# A minibinder against an Acidobacteriota cupin

The binder covered a largely hydrophobic patch of strands and adjoining loops on a cupin type-2 domain-containing protein from Acidobacteriota. All structures and binding effects described here were computed, and none came from a laboratory test.

Target sequence: MTRLLVAGSISLAGLLTLSLAEAQQPADDPRFTGISTVLDGKDLSAARRSFAPGARSAWHSHVNGQLLFAEKGHGRTQKRGLAMRELAPGDSDYTGPNVVHWHGAVPNEEFIQINVGFGGETKWMEKTTDDEYGGKVRK

Starting binder: GVRPLYFRAQISENLTAYVTILENEEGKLKVDGIVLVVSDPDDPDAVEQKRELQEPVDPLMAASRAQ

The two are predicted to dock like this:
């Protein structure tokens, strides 16, 4: 007998109710005539991430691409095969679908980024070496 | 309440993304919208619009000026 008790029942029922409420427009919505339903409206994501001085991601790619915004401090980023770029506050970097890159902080300063994701798989690869972090180009 | 954050990203030479992100009181982020502005470098109106769109602005206002 499968147990769907207090935590399971409340969480499961709450998740189902919230999902249905978010996906379907009510019939009295003035923006529409009739029933319409959002099928894929949660593919966009945004997250703020802090990197300590010298910290950085592994090499990785996003199947649908990613936008990266520098909010505070200075960052570094590099697409495979291209020169490393430093980012100042207000700068942005677009990484296209399946383009392999890394990002992180400069050596002496915390970096605060905001990234926008377009859903889909992230493929994580090897860690970014000190030489690559310093600007060495890897194919 | 909710605080809007405005960002601009150059996607390609002729494509700029204007992104609005909402931050709630707990610091959680949600993408409110993305407006893509396409410019034709041979169109004088597009050159003027591109110059006006160099700043991070409300995507609705940016789209209006790009028309």
């Amino acid at each position: 007998m499968t147990r769907l008790l207090v935590a399971g029942s409340i969480s499961l029922a709450g998740l189902l109710t919230l999902s249905l409420a978010e996906a379907q427009q009510p019939a009295d919505d003035p923006r529409f005539t009739g029933i319409s339903t959002v099928l894929d409206g949660k593919d966009l994501s945004a997250a703020r991430r802090s990197f300590a001085p010298g910290a950085r991601s592994a090499w990785h790619s996003h199947v649908n691409g990613q936008l990266l915004f520098a909010e505070k401090g200075h960052g570094r980023t590099q697409k495979r095969g291209l020169a490393m770029r430093e980012l100042a506050p207000g700068d942005s970097d677009y990484t296209g679908p399946n383009v392999v890159h890394w990002h992180g902080a400069v050596p002496n300063e915390e970096f605060i980024q905001i990234n926008v994701g377009f859903g889909g798989e992230t493929k994580w690869m090897e860690k970014t070496t000190d030489d690559e972090y310093g600007g060495k180009v890897r194919k | 309440g909710v605080r809007p954050l405005y960002f601009r990203a150059q996607i390609s030479e002729n494509l700029t993304a204007y992104v609005t992100i909402l931050e709630n009181e707990e610091g959680k982020l949600k993408v409110d919208g993305i407006v893509l502005v396409v410019s034709d470098p041979d169109d004088p109106d597009a050159v003027e619009q591109k110059r006006e769109l160099q700043e991070p602005v409300d995507p609705l206002m940016a789209a209006s000026r790009a028309q």

At the start, the binder's first strand laid F7, A9 and I11 across target F69, I114 and Y94. Its second and third strands covered target L44, A46 and F118, and binder E23 formed a salt bridge with target R48. Each variant carried two substitutions and was compared with the baseline, the best design up to that point.

## The strands and the hydrophobic patch

Variant 1 combined I11L and I34T, which hurt predicted binding. In the baseline, binder I11 rested on target Y94 and binder I34 on target F118. The variant could not be placed reliably, leaving its contacts unknown. A smaller, more polar threonine may have been a poor partner for the phenylalanine ring.

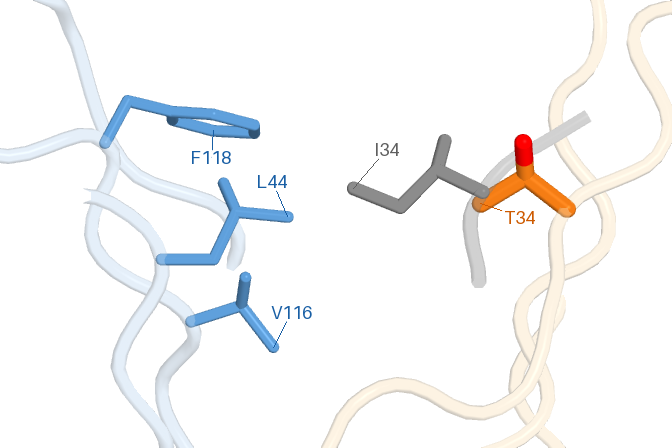
I34T overlaid on the baseline pose, with the old side chain in gray, the new one in orange, and target L44, V116 and F118 in blue. The close-ups each come from a single predicted structure, whose polar contacts are dashed; some don't hold up in repeat predictions, and the text doesn't count them.

For predicted binding, Q10Y with I21F was detrimental. Binder Q10 had grazed target S92 and Y94, while I21, on the binder's second strand, sat against target A46. No dependable pose emerged, so crowding by the new aromatic rings remained only a possible explanation.

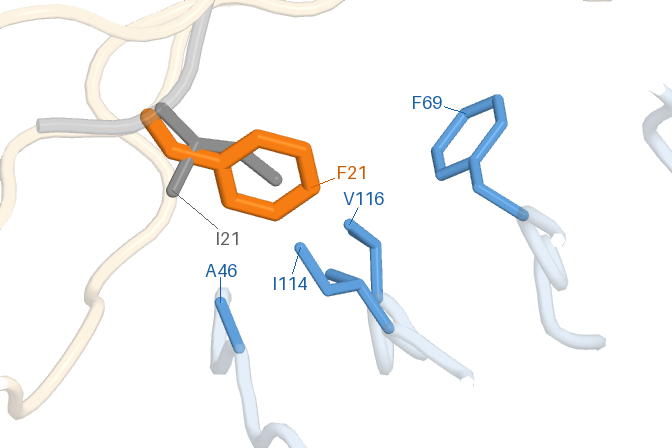
I21F overlaid on the baseline pose beside target A46, F69, I114 and V116.

The modelled interface after F7L and R8S was plausibly far more stable, and this variant became the baseline. The binder took a different pose, in which L7 still lay against target F69 and I114. Binder S8 only brushed target F69 and S92, without the backbone hydrogen bond that R8 had made to the latter. Smaller side chains may have let the first strand settle better, though neither substitution could be credited alone.

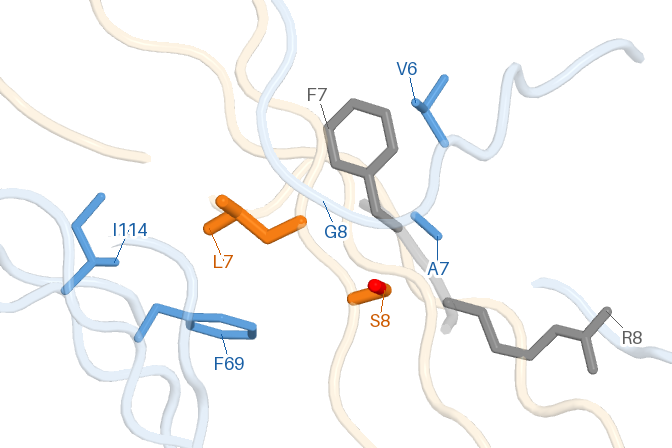
F7L and R8S in the variant's pose, with target V6, A7, G8, F69 and I114.

Consider I11V with Y18W: relative to the baseline, predicted affinity was about unchanged. Binder V11 kept the contact with target Y94. Binder W18 reached target F32, whereas the tyrosine had lacked a steady partner, and a shift in pose brought binder L53 against target Y94. The added packing gave no net benefit, and the pair was not kept.

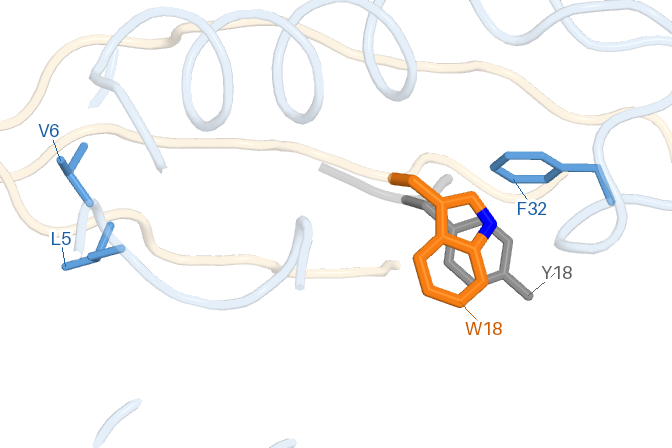
Y18W with target L5, V6 and F32.

## The sheet and the first helix

With I34L and L53E, the binder was predicted to hold the target far less firmly. In the baseline, third-strand I34 nestled among target L39, L44 and F118, and L53 on the binder's first helix also met F118. In the variant's different pose, L34 touched target L18 and L44, and E53 had no lasting contact. The pair probably broke up a hydrophobic cluster ill suited to a charge.

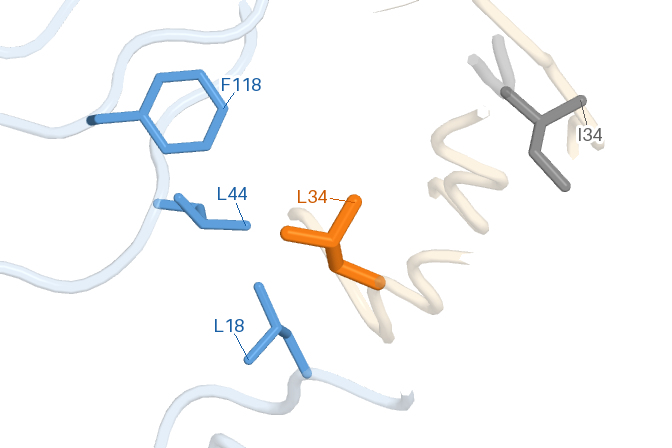
I34L in the variant's pose, with target L18, L44 and F118.

What L53F and Q54E did, basically, was sharply reduce computed binding. Binder L53 had leaned on target F118, while binder Q54 had hydrogen-bonded to target T37 and covered L39. Neither replacement engaged the target steadily. As the pose shifted, binder I34 also lost target L39 and binder V35 lost target F32, suggesting that the helix helped seat the third strand.

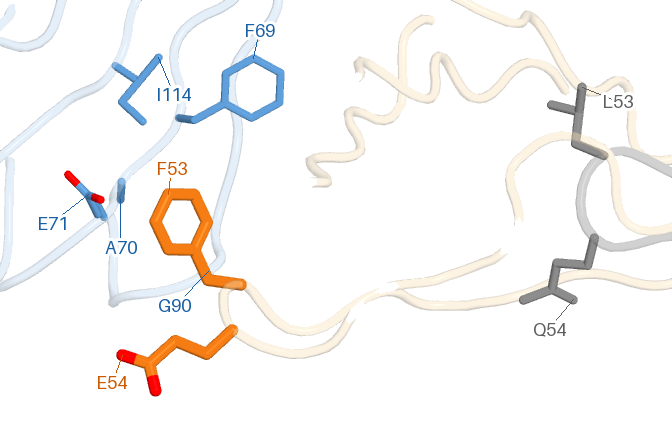
L53F and Q54E in the variant's pose, with target F69, A70, E71, G90 and I114.

Variant 7 combined R3I and S8N, which badly hurt predicted binding. Replacing binder R3 removed a positive charge close to target R48, but the isoleucine found no partner. Binder N8 regained a backbone hydrogen bond to target S92, in a different pose. Both changes looked favorable locally, so these contacts did not explain the loss.

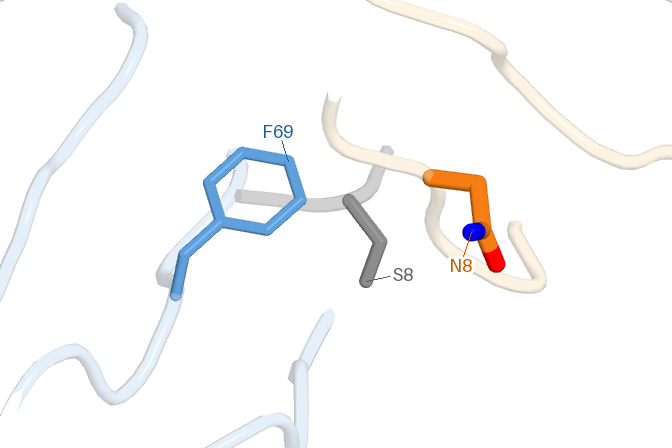
S8N in the variant's pose, with target F69.

For predicted binding, A17E with L53R was strongly detrimental. Second-strand A17 had just reached target L67, and binder L53 had rested on target F118. The variant had no reliable placement. Putting two charges beside hydrophobic target residues was a likely cause, since charged groups are costly to remove from water.

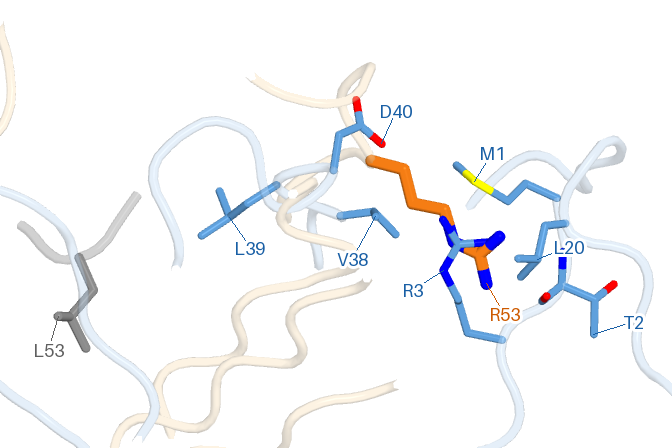
L53R overlaid on the baseline pose, with target residues including L20, V38, L39 and D40.

The modelled interface after I34V and Q54R was plausibly much less stable. In a changed pose, binder V34 only skimmed target L44, where isoleucine had contacted L39, L44 and F118. Binder R54 kept neither the hydrogen bond to target T37 nor the packing on L39. Valine may have been too short, or arginine a poor fit for the glutamine's site.

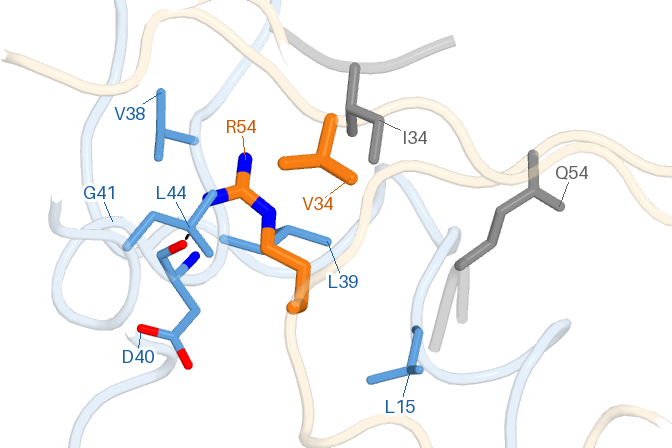
I34V and Q54R in the variant's pose, with target residues including V38, L39 and L44.

Consider L22E with D32V: predicted affinity fell far below the baseline. Binder position 22, on the second strand, made no steady target contact before or after. Third-strand D32 had lightly touched target R3 and G41, which valine did not. These sparse contacts did not explain the different pose or the size of the loss, although an effect on the binder's own sheet was possible.

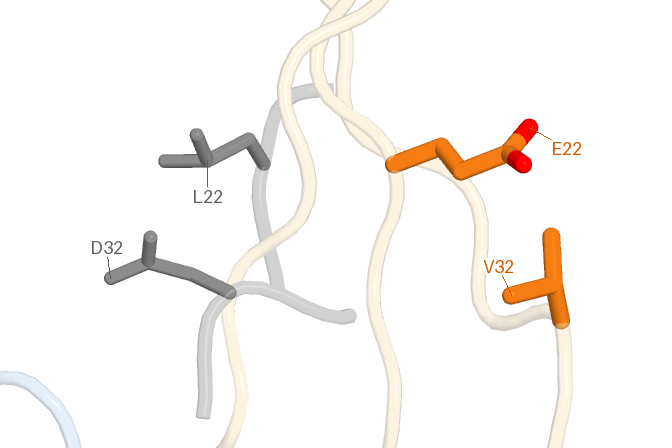
L22E and D32V in the variant's pose, with no target residue near enough to draw.

With A9T and L53W, the binder was expected to hold the target much less firmly. Binder T9 kept target F69 and added packing on L67 and a hydrogen bond to S92. However, the pose shifted, and binder W53 lay against target E71 and G90 instead of F118. Binder I34 and V35 lost target L39 and F32, respectively, and these losses may have outweighed the new contacts.

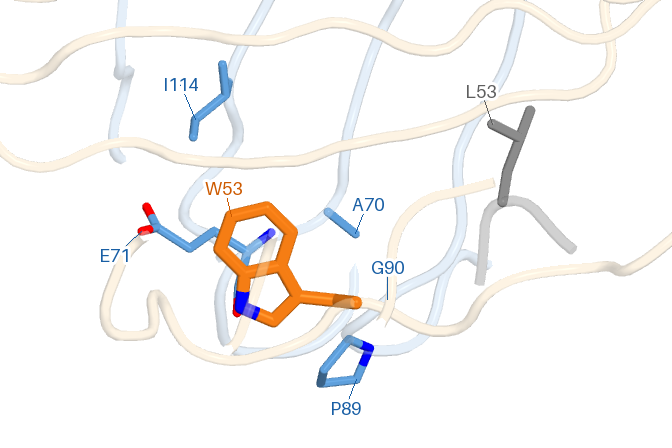
L53W in the variant's pose, with target A70, E71, P89, G90 and I114.

## The first strand and its neighbors

What L7Q and A17V did was greatly reduce predicted binding. Binder L7 had covered target F69 and I114, with binder A17 at the fringe of target L67. No trustworthy pose was found. A polar amide may have suited this patch poorly, or the branched valine may have crowded it.

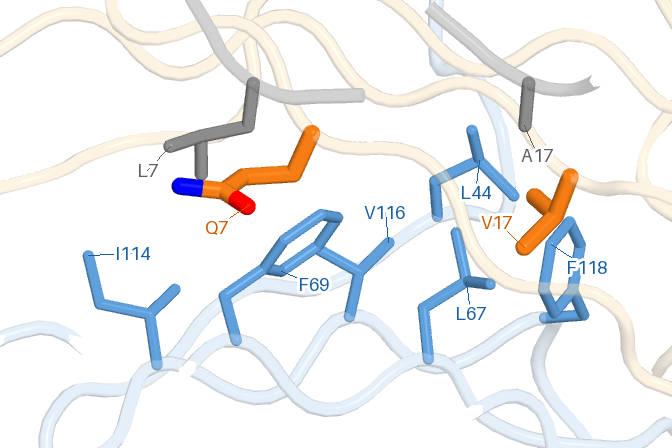
L7Q and A17V overlaid on the baseline pose, with target residues including L67, F69 and I114.

Variant 13 combined L7F and S8P, which severely hurt computed binding. The restored F7 still met target F69 and I114, and binder P8 had a backbone hydrogen bond with target S92. The pose shifted: binder V19 gained target F69, binder V31 traded target S45 for V116, and binder I34 and V35 lost target L39 and F32. The larger ring, or proline's poor fit in a strand, may have displaced the sheet.

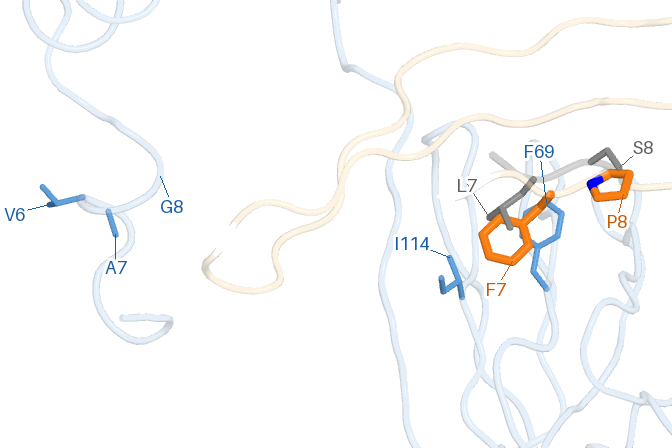
L7F and S8P with target V6, A7, G8, F69 and I114.

For modelled binding, R3W with V31A was highly detrimental. Binder R3 had sat near the like charge of target R48, and third-strand V31 had lain across target L44, S45 and A46. The variant's position was too uncertain to assign contacts. Alanine may have left that surface underfilled, though the bulky tryptophan could also have contributed.

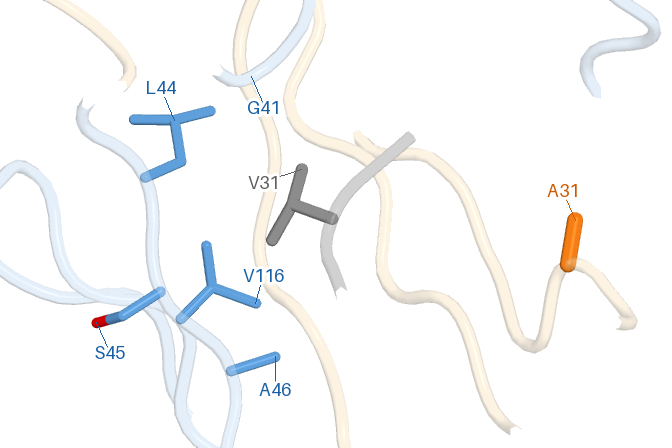
V31A overlaid on the baseline pose beside target G41, L44, S45, A46 and V116.

## Around the third strand and the helices

The modelled interface after V37H and K50M was plausibly more stable, and both were carried into the baseline. Binder V37 had touched target F32; in a shifted pose, H37 lay on target G34 and hydrogen-bonded to the backbone of I35. On the first helix, K50 had only grazed target I35 and S36, whereas M50 packed against I35 and T37. Binder P41 also gained target I35. Together, a polar ring and a flexible nonpolar chain seemed to suit this target strand, which offered both backbone groups and hydrophobic surface.

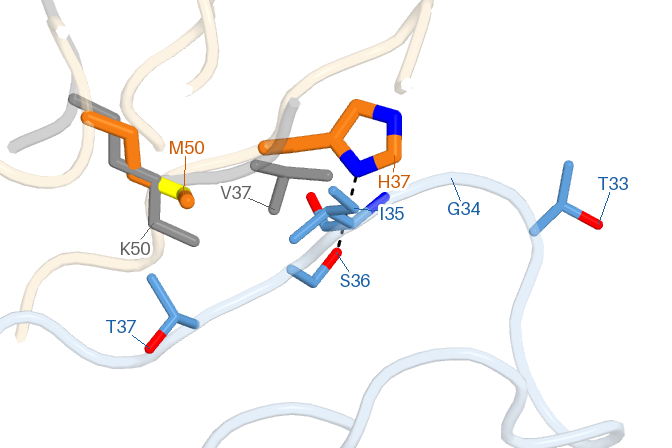
V37H and K50M in the variant's pose, with target T33, G34, I35, S36 and T37.

Consider A9F with G33A: predicted affinity was lower than the baseline's. Where binder A9 had met only target F69, F9 also reached L67, L68, S92 and V116. Binder A33 brushed target L39 and G41, where glycine had made no steady contact, and binder I11 and L53 gained target L67 and Y94, respectively. The richer contacts did not explain the decline, though strain from the added bulk was conceivable.

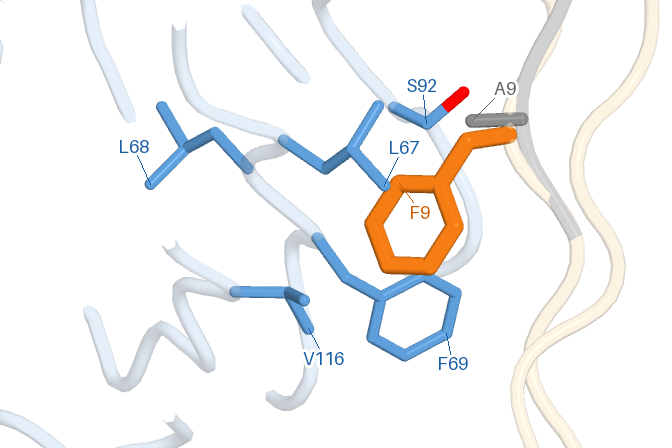
A9F with target L67, L68, F69, S92 and V116.

With T20Y and M61R, the binder was predicted to hold the target about as firmly, and the baseline stayed. Second-strand T20 had made glancing contact with target L16, which tyrosine lost. Position 61, on the binder's second helix, had no steady partner in either form. A shift brought binder V19 onto target F69 and V116, but the substituted sites themselves appeared peripheral.

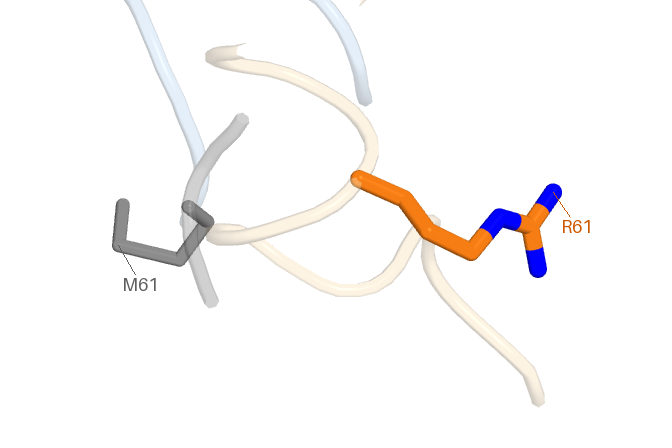
M61R in the variant's pose, with no target residue near enough to draw.

What L7K and V35F did, basically, was leave predicted binding as it was, so neither was kept. Binder K7 retained target F69 but lost I114. Binder F35 packed against target F32 and S36, where valine had only skimmed S36 and T37. In the shifted pose, binder I11 gained target L67, binder L36 and Q54 gained packing on target T37, and binder I21 lost target A46. Lysine's hydrocarbon stem may have partly replaced leucine, with gains elsewhere offsetting the losses.

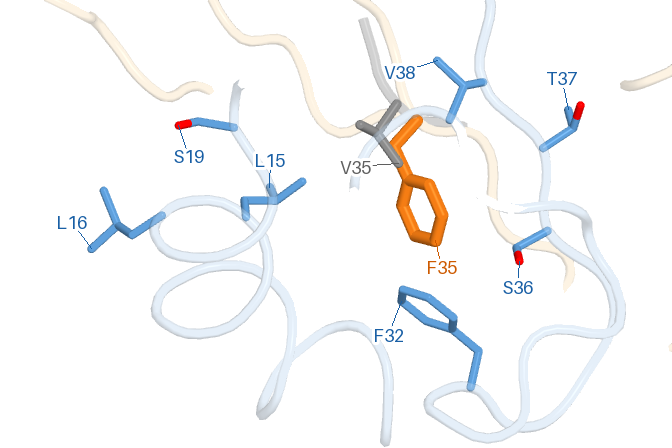
V35F with target residues including F32, S36, T37 and V38.

## The whole interface

The best design carried F7L, R8S, V37H and K50M. It was predicted to bind far better than the start, with a confidently modelled interface.

Final binder: GVRPLYLSAQISENLTAYVTILENEEGKLKVDGIVLHVSDPDDPDAVEQMRELQEPVDPLMAASRAQ

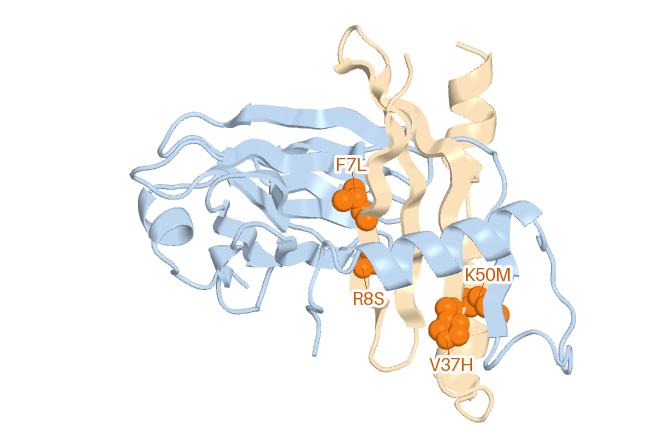
The final complex, with the target in pale blue, the binder in pale orange, and side chains that differ from the start as orange spheres.

The predictions favored compact side chains on the binder's first strand: L7 over target F69 and I114, a small S8, A9 beside target F69, and an aliphatic residue at position 11 against target Y94. Binder I21, L29 and V31 supplied hydrophobic cover along target residues 44 to 48. Salt bridges joined binder E23 to target R48 and binder R65 to target D43, although neither was varied.

The favored design also paired the backbones of binder I34, L36 and V38 with those of target L39, T37 and I35. Around that pairing, the predictions preferred a hydrogen-bonding H37 together with a nonpolar M50 at target I35, the neutral amide of Q54 at target T37, and aliphatic I34 and L53 against target F118.

Because substitutions came in pairs, single-site preferences remained inferences. The predictions argued against charged or aromatic residues at binder position 53, replacing I34 or Q54, shrinking V31, and enlarging positions 8 or 9. Extra contacts alone were a poor guide, especially when they came with the loss of packing on target L39 and F118.